# Substitutions in a minibinder against ribonuclease VapC

Target, ribonuclease VapC: MIVIGTSALVIFLTHYGAAGSAVRKRVGETGTVYAPTLIDYEFQSALLEMQRSGKLTEKQVAKAMADFTALPLDKHDTLALWERVRTLHANLSAYDAQYVALAESLGVPLITCDGRIKRSGAAKCDIEVFGSN

Starting minibinder: MEKELKVKYKNEEDKSIVRLALFIIRILPNSPGSLEEARFFLKRFERTNLAEEYPEVLEAFKEVVKEKEEKQ

A model of the two together, with the target as the first chain:
């Protein structure tokens, strides 16, 4: 069981190279994929920015959204984790803190492409970092 | 249109694992996944107790691998 971050979800669904393959294999090893409900907004934002910058075509964005809506994510509201989010915000953005706090509360790793989350040392859960950097 | 495989779940504990397997099967034929990736998922599923309980899912993984081998 894992929590998936937005950056890892983007390459899971859209990246054809080794980084995408590694994330897909890691996700396929788990039984349940968790995320905070925030991921709905961040994923859309990420895809629209990739389209605007020319990294994805309109057709690729449409496919990624269809795949995202079919992905069996177990989504959790994180407002109840506010006190932990507040503490994590000393070292992490409030958005990143949502994912870390959820992973801590569930006792599972966070899968991300953002190495800064791991390097912060703030998390009490395992952080598994994927991607070209 | 994509071919959607439907299964009858044996219990609630299997549901999240089998749903994720079906999602992988759905995206592999038309996704960035490689033949090596498809073989990885088949091999992993074959080694679980679920391969015996959900033979239709196992056969779907085998079909994805066969399709990619034919395109190689």
């Amino acid at each position: 069981m894992i929590v998936i971050g937005t950056s890892a979800l983007v390459i899971f669904l859209t990246h054809y190279g080794a980084a995408g393959s590694a994330v897909r294999k890691r996700v396929g090893e788990t039984g349940t994929v968790y995320a905070p409900t925030l991921i709905d907004y961040e994923f859309q934002s990420a895809l629209l920015e990739m389209q605007r910058s020319g990294k994805l075509t309109e057709k690729q964005v449409a496919k990624a959204m269809a795949d995202f809506t079919a992905l069996p994510l177990d989504k959790h509201d994180t407002l109840a984790l506010w006190e932990r989010v507040r503490t994590l915000h000393a070292n992490l953005s409030a958005y990143d803190a949502q994912y870390v706090a959820l992973a801590e509360s569930l006792g599972v790793p966070l899968i991300t492409c953002d190495g800064r989350i791991k390097r912060s040392g703030a998390a009490k859960c395992d952080i598994e970092v994927f991607g070209s950097n | 249109m994509e071919k959607e495989l439907k299964v009858k779940y044996k219990n609630e504990e299997d549901k999240s694992i089998v749903r994720l397997a079906l999602f992988i099967i759905r995206i592999l034929p038309n996704s960035p996944g490689s033949l090596e990736e498809a073989r990885f998922f088949l091999k992993r599923f074959e080694r679980t107790n679920l391969a015996e309980e959900y033979p239709e899912v196992l056969e779907a993984f085998k079909e994805v691998v066969k399709e990619k081998e034919e395109k190689q």

All structures and binding outcomes described here were predicted computationally, and none was measured.

1. Phe23Trp + Phe41Asp was predicted to bind far worse than the starting design, the initial reference. Binder Phe23 had lain among target Phe12, Leu13, Asp67, Ala70, Leu71 and Pro72, and binder Phe41 against target Arg24 and Lys25. The variant could not be placed reliably. Crowding by the larger indole, loss of the Phe41 ring, or both may have been responsible.

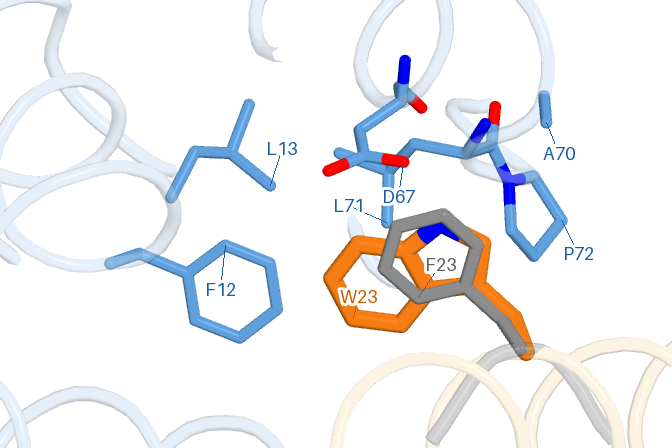
Phe23Trp, overlaid on the reference pose, with target Phe12, Leu13, Leu71 and Pro72 (old side chain gray, new orange, target residues blue). Here and below, any dashes link polar atoms that lie close in one sampled model; some don't hold up in repeat predictions, and the text doesn't count them.

2. Ser16Leu weakened the modelled interaction. The binder serine had hydrogen-bonded to target Thr32 and the Gly31 backbone, whereas leucine, lacking a hydroxyl, only grazed these residues and Asp74. Binder Ile24 also lost contact with target Phe12.

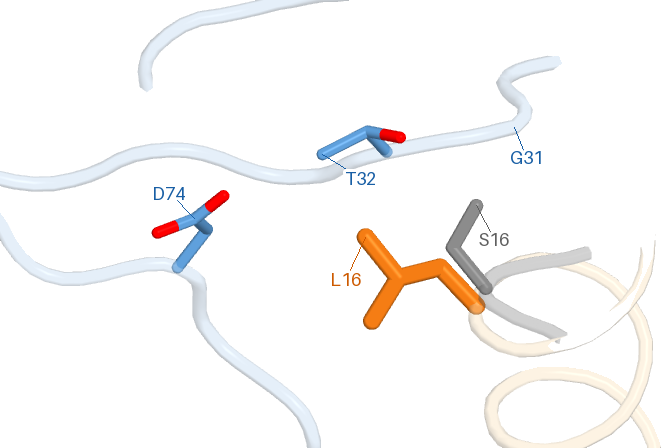
Ser16Leu with target Gly31, Thr32 and Asp74.

3. Pro32Tyr + Glu37Asp reduced predicted binding. Binder Tyr32 exchanged the proline's contact with target Tyr16 for packing and hydrogen bonds at Leu13 and Asp67. Binder Asp37 kept the hydrogen bond to target Ser21 and the salt bridge to Arg24, but the shorter side chain no longer packed against either. The new contacts apparently did not repay these losses.

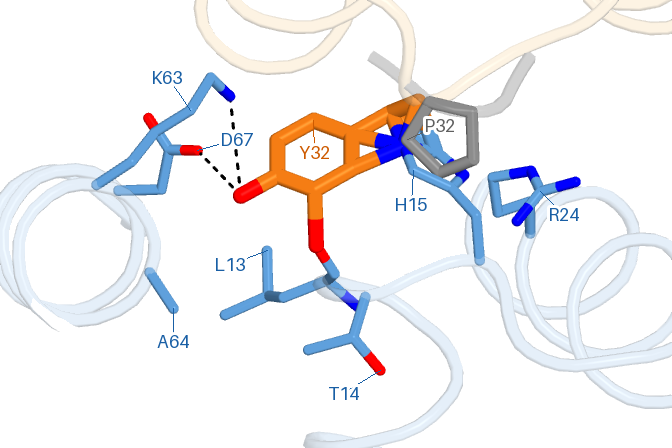
Pro32Tyr with target residues including Leu13, Lys63 and Asp67.

4. Glu36Phe + Glu37Arg was predicted to be very harmful, and no dependable binding mode emerged. Binder Glu36 and Glu37 had formed salt bridges with target Lys25 and Arg24, respectively. Removing both acids and adding a positive charge probably suited this basic patch poorly.

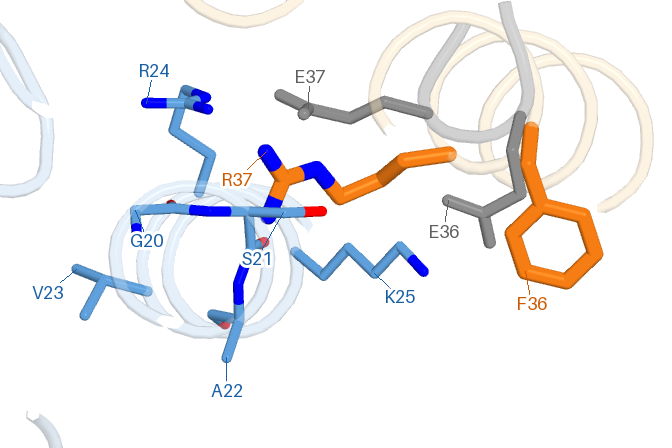
Glu36Phe + Glu37Arg, overlaid on the reference pose, with target Ser21, Arg24 and Lys25.

5. With Glu37Gln + Arg44Val, the modelled interaction became much weaker and the binder's placement uncertain. Glutamine lacked the charge that had paired with target Arg24, and valine could not reproduce the hydrogen bonds from binder Arg44 to the backbone of target Gly28 and Glu29. Either loss could have contributed.

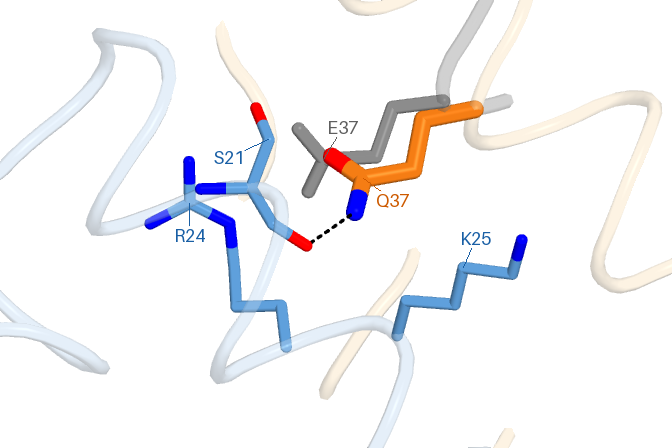
Glu37Gln with target Ser21, Arg24 and Lys25.

6. Leu20Met improved predicted binding, and this variant became the reference. The binder methionine retained the leucine's contacts with target Val27 and Val33 and reached Pro72 in place of Thr30. Its longer, flexible side chain probably fitted this hydrophobic patch better, outweighing the lost hydrogen bond between binder Ser16 and target Thr32.

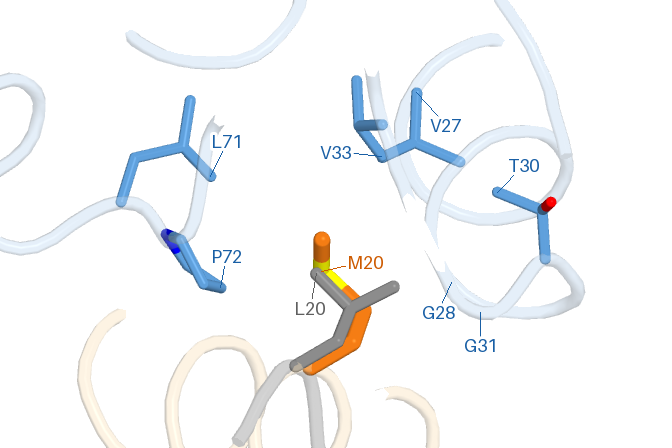
Leu20Met with target Val27, Thr30, Val33 and Pro72.

7. Phe40Trp + Arg44Ala left predicted binding essentially unchanged and was not retained. Binder Trp40 kept the contact with target Lys25 and added Glu29, while alanine gave up the arginine's hydrogen bonds to the target backbone. Binder Ser16 regained its bond to target Thr32. Gains and losses may have cancelled.

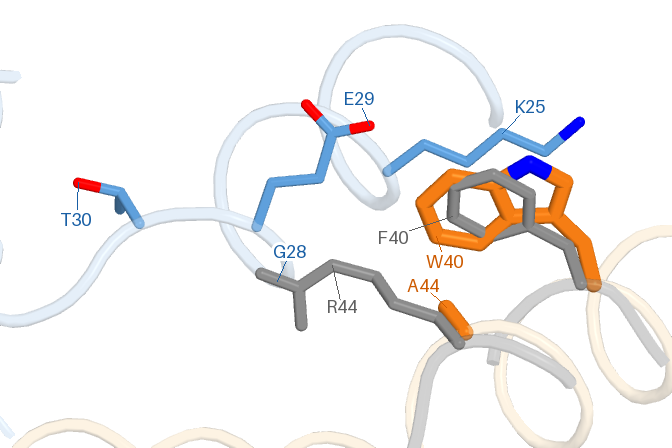
Phe40Trp + Arg44Ala with target Lys25, Gly28, Glu29 and Thr30.

8. Gly33Tyr + Glu37Gln was predicted to bind far worse, yielding no well-defined complex. Binder Gly33 had made no stable target contact, whereas Glu37 had engaged target Ser21 and Arg24. Loss of the salt bridge was again a plausible cause, although the bulky tyrosine might also have interfered.

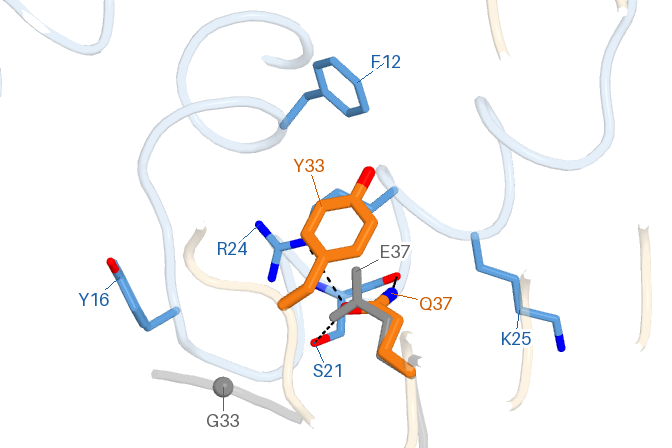
Gly33Tyr + Glu37Gln with target Phe12, Tyr16, Ser21 and Arg24.

9. Ile24Asp + Glu36Tyr sharply reduced predicted binding and left the binder without a reliable position. Binder Ile24 had rested on target Phe12 and Gly28, a nonpolar setting where a carboxylate would probably be costly to bury. The tyrosine also removed the charge that had paired with target Lys25.

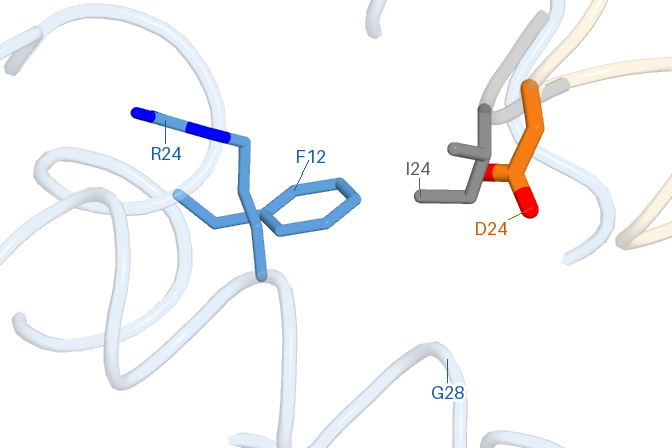
Ile24Asp with target Phe12, Arg24 and Gly28.

10. Ile24Tyr + Phe41Tyr gave a weaker modelled interaction. Most of the earlier packing persisted, and both tyrosines gained hydrogen bonds to the target backbone, Tyr24 at Arg24 and Gly28, and Tyr41 at Arg24 and Lys25. These contacts did not explain the decline, though burying two hydroxyls may have carried a cost.

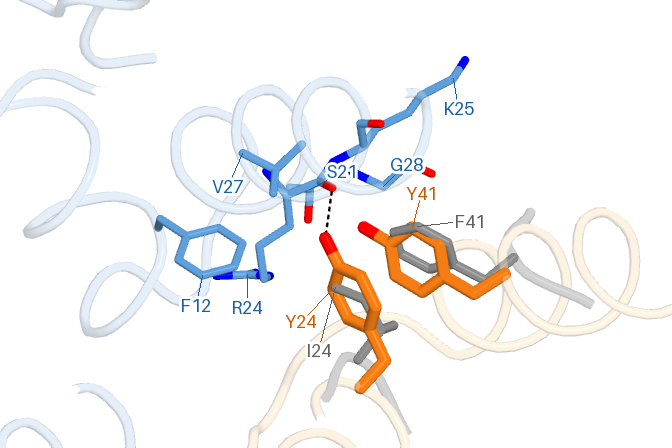
Ile24Tyr + Phe41Tyr with target Phe12, Arg24, Lys25 and Gly28.

11. Arg26His + Arg44Gln was predicted to be harmful. At binder position 26, a salt bridge with target Asp67 became a hydrogen bond, and contact with target Ala70 disappeared. Binder Gln44 still touched target Glu29 but made no backbone hydrogen bonds. Binder Ile24 and Phe41 also lost contact with target Phe12 and Gly28, respectively, suggesting a looser fit.

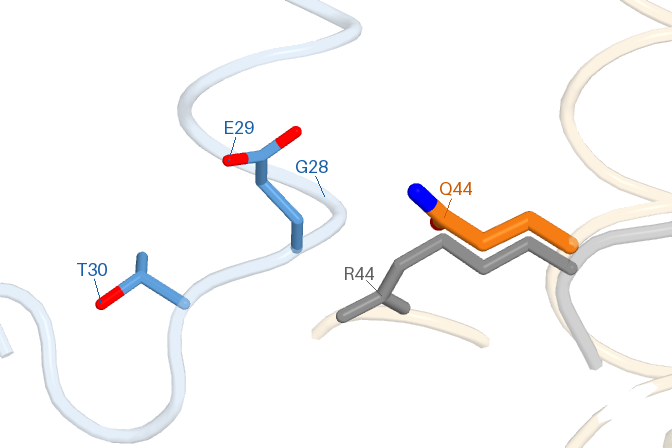
Arg44Gln with target Gly28, Glu29 and Thr30.

12. For Met20Val + Arg44Tyr, predicted binding was reduced. Binder Val20 reached only target Val27, giving up Val33 and Pro72, and probably underfilled the patch. Binder Tyr44 kept the backbone hydrogen bond to target Glu29 but not that to Gly28, so it may have shared responsibility.

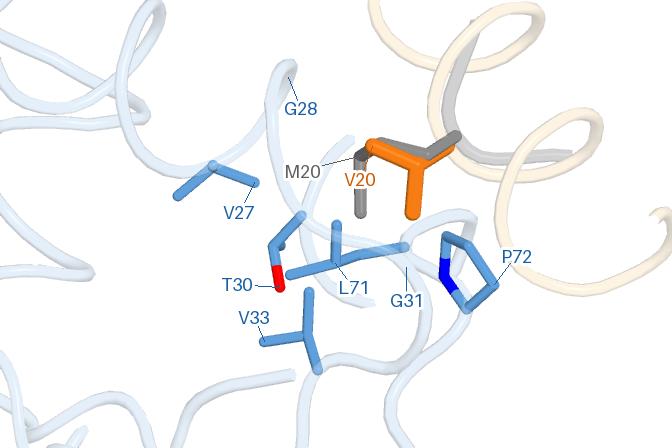
Met20Val with target Val27, Val33, Leu71 and Pro72.

13. Gly33Thr + Lys66Arg strengthened the modelled interaction and was carried forward into the reference. Binder Thr33 lightly brushed target Tyr16 and Gly17, while binder position 66 made no stable target contact before or after. Binder Ile24 and Leu28 gained packing against target Arg24, and the backbone of binder Ile27 hydrogen-bonded to target Lys63. Meanwhile, binder Arg19 left target Pro72, and binder Arg26 left target Asp67 and Ala70. The benefit may have come indirectly, from this resettling of the interface.

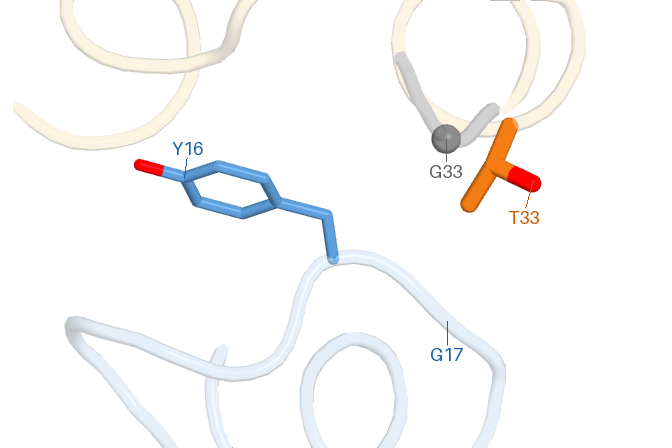
Gly33Thr with target Tyr16 and Gly17.

14. Phe40Trp + Glu56Pro was predicted to be helpful, and the variant became the reference. Binder Trp40 lay against target Lys25 as phenylalanine had, and neither residue at binder position 56 engaged the target. Binder Ile24 gained contact with target Val27, binder Phe41 traded target Gly28 for Arg24, and binder Glu36 lost its salt bridge to target Lys25. The broader ring may have adjusted nearby packing, but an indirect effect of the proline could not be excluded.

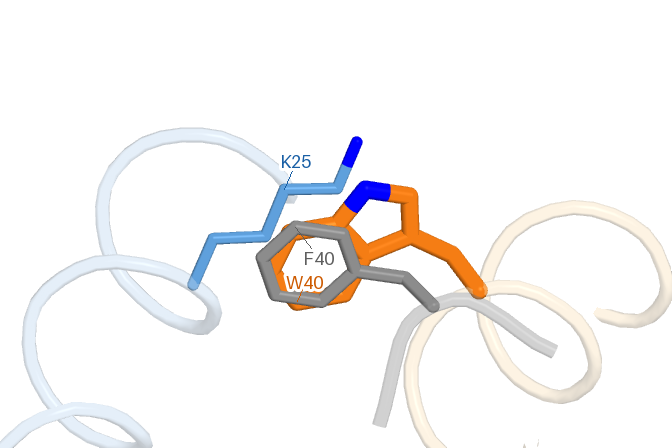
Phe40Trp with target Lys25.

15. Phe23Ile + Glu37Gly greatly reduced predicted binding, and no trustworthy complex was obtained. The substitutions removed both the ring seated among target Phe12, Leu13, Leu71 and Pro72 and the carboxylate held by target Ser21 and Arg24. Glycine may also have destabilized the binder's second helix.

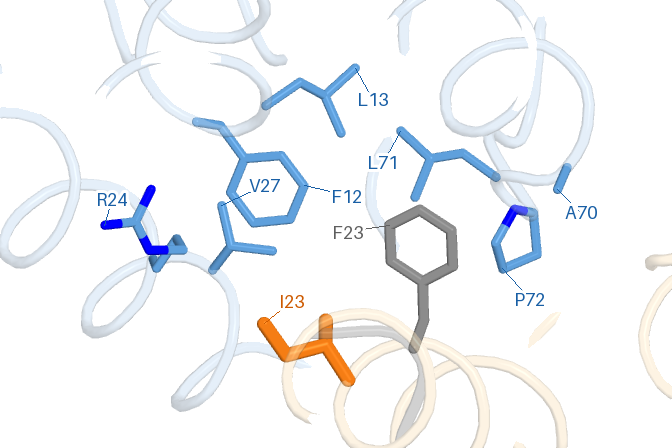
Phe23Ile with target Phe12, Leu13, Ala70, Leu71 and Pro72.

16. Arg44Ala alone was predicted to bind far worse. In this reference, binder Arg44 only skimmed target Glu29, and alanine made no lasting contact. Binder Trp40 gained packing on target Glu29, while binder Leu28 lost target Tyr16. These small changes did not account for so large an effect, particularly as the same substitution had appeared harmless alongside Phe40Trp in variant 7.

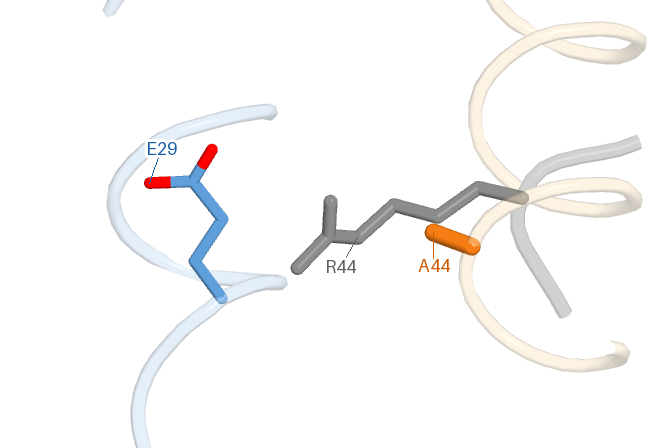
Arg44Ala with target Glu29.

17. Ile17Lys + Glu70Ala made the modelled interaction much weaker. Binder Ile17 had only grazed target Thr30 and Gly31, lysine grazed Gly31 alone, and binder position 70 had no stable target contact in either form. Elsewhere, binder Ile24 lost target Arg24 and Val27, and binder Ile27 lost its bond to target Lys63, while binder Arg19 and Arg26 recovered their earlier contacts. This suggested a shift back toward the older arrangement, for reasons the local contacts did not reveal.

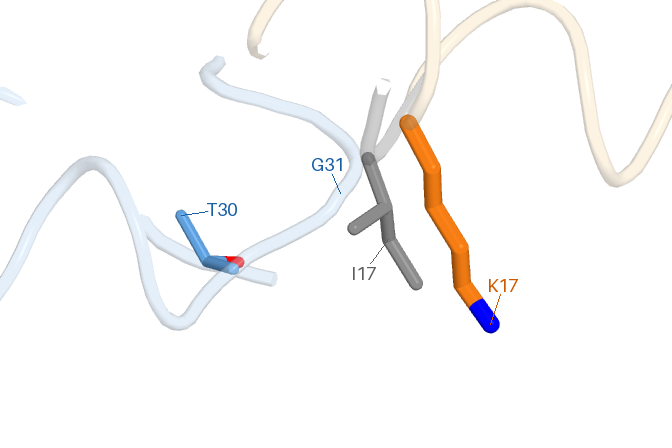
Ile17Lys with target Thr30 and Gly31.

Variant 14 was the best design overall, carrying Leu20Met + Gly33Thr + Phe40Trp + Glu56Pro + Lys66Arg. It was predicted to bind far better than the starting design, with a confidently modelled interface.

Final sequence: MEKELKVKYKNEEDKSIVRMALFIIRILPNSPTSLEEARWFLKRFERTNLAEEYPPVLEAFKEVVREKEEKQ

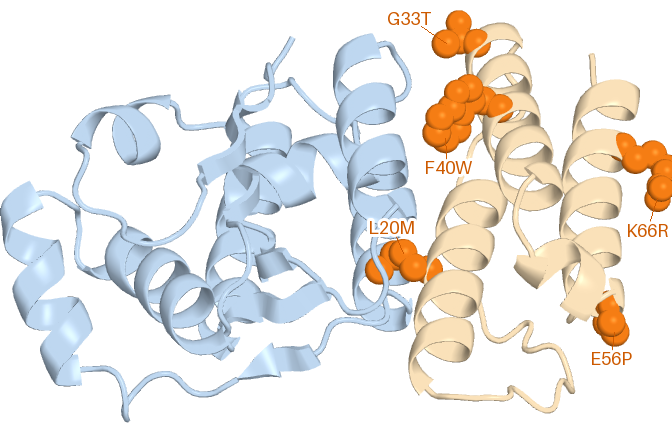
The final complex, with the target pale blue, the binder pale orange and side chains that differ from the starting design as orange spheres.

Taken together, the predictions favored a hydrophobic face on the binder's first helix. Phe23 occupied the patch around target Phe12, Leu13, Leu71 and Pro72, with binder Ile24 beside it. A long, flexible side chain at binder position 20 spanned target Val27, Val33, Leu71 and Pro72, and Leu20Met was the only gain traceable to a single substitution. Binder Ile27, Leu28 and Pro29 extended the interface to target Lys63 and Tyr16, and a small polar serine was preferred to leucine at binder position 16.

On the second helix, the predictions favored an acid with the reach of Glu37 facing target Ser21 and Arg24, and aromatic rings at binder positions 40 and 41 against target Lys25 and Arg24. They also favored keeping binder Arg44 despite its sparse final contacts. Changes to avoid included shortening binder residue 20, replacing Phe23, placing charged or hydroxyl-bearing groups at 24 or 41, introducing lysine at 17, and neutralizing or reversing the charge at 37, although each of these was tested only together with another substitution.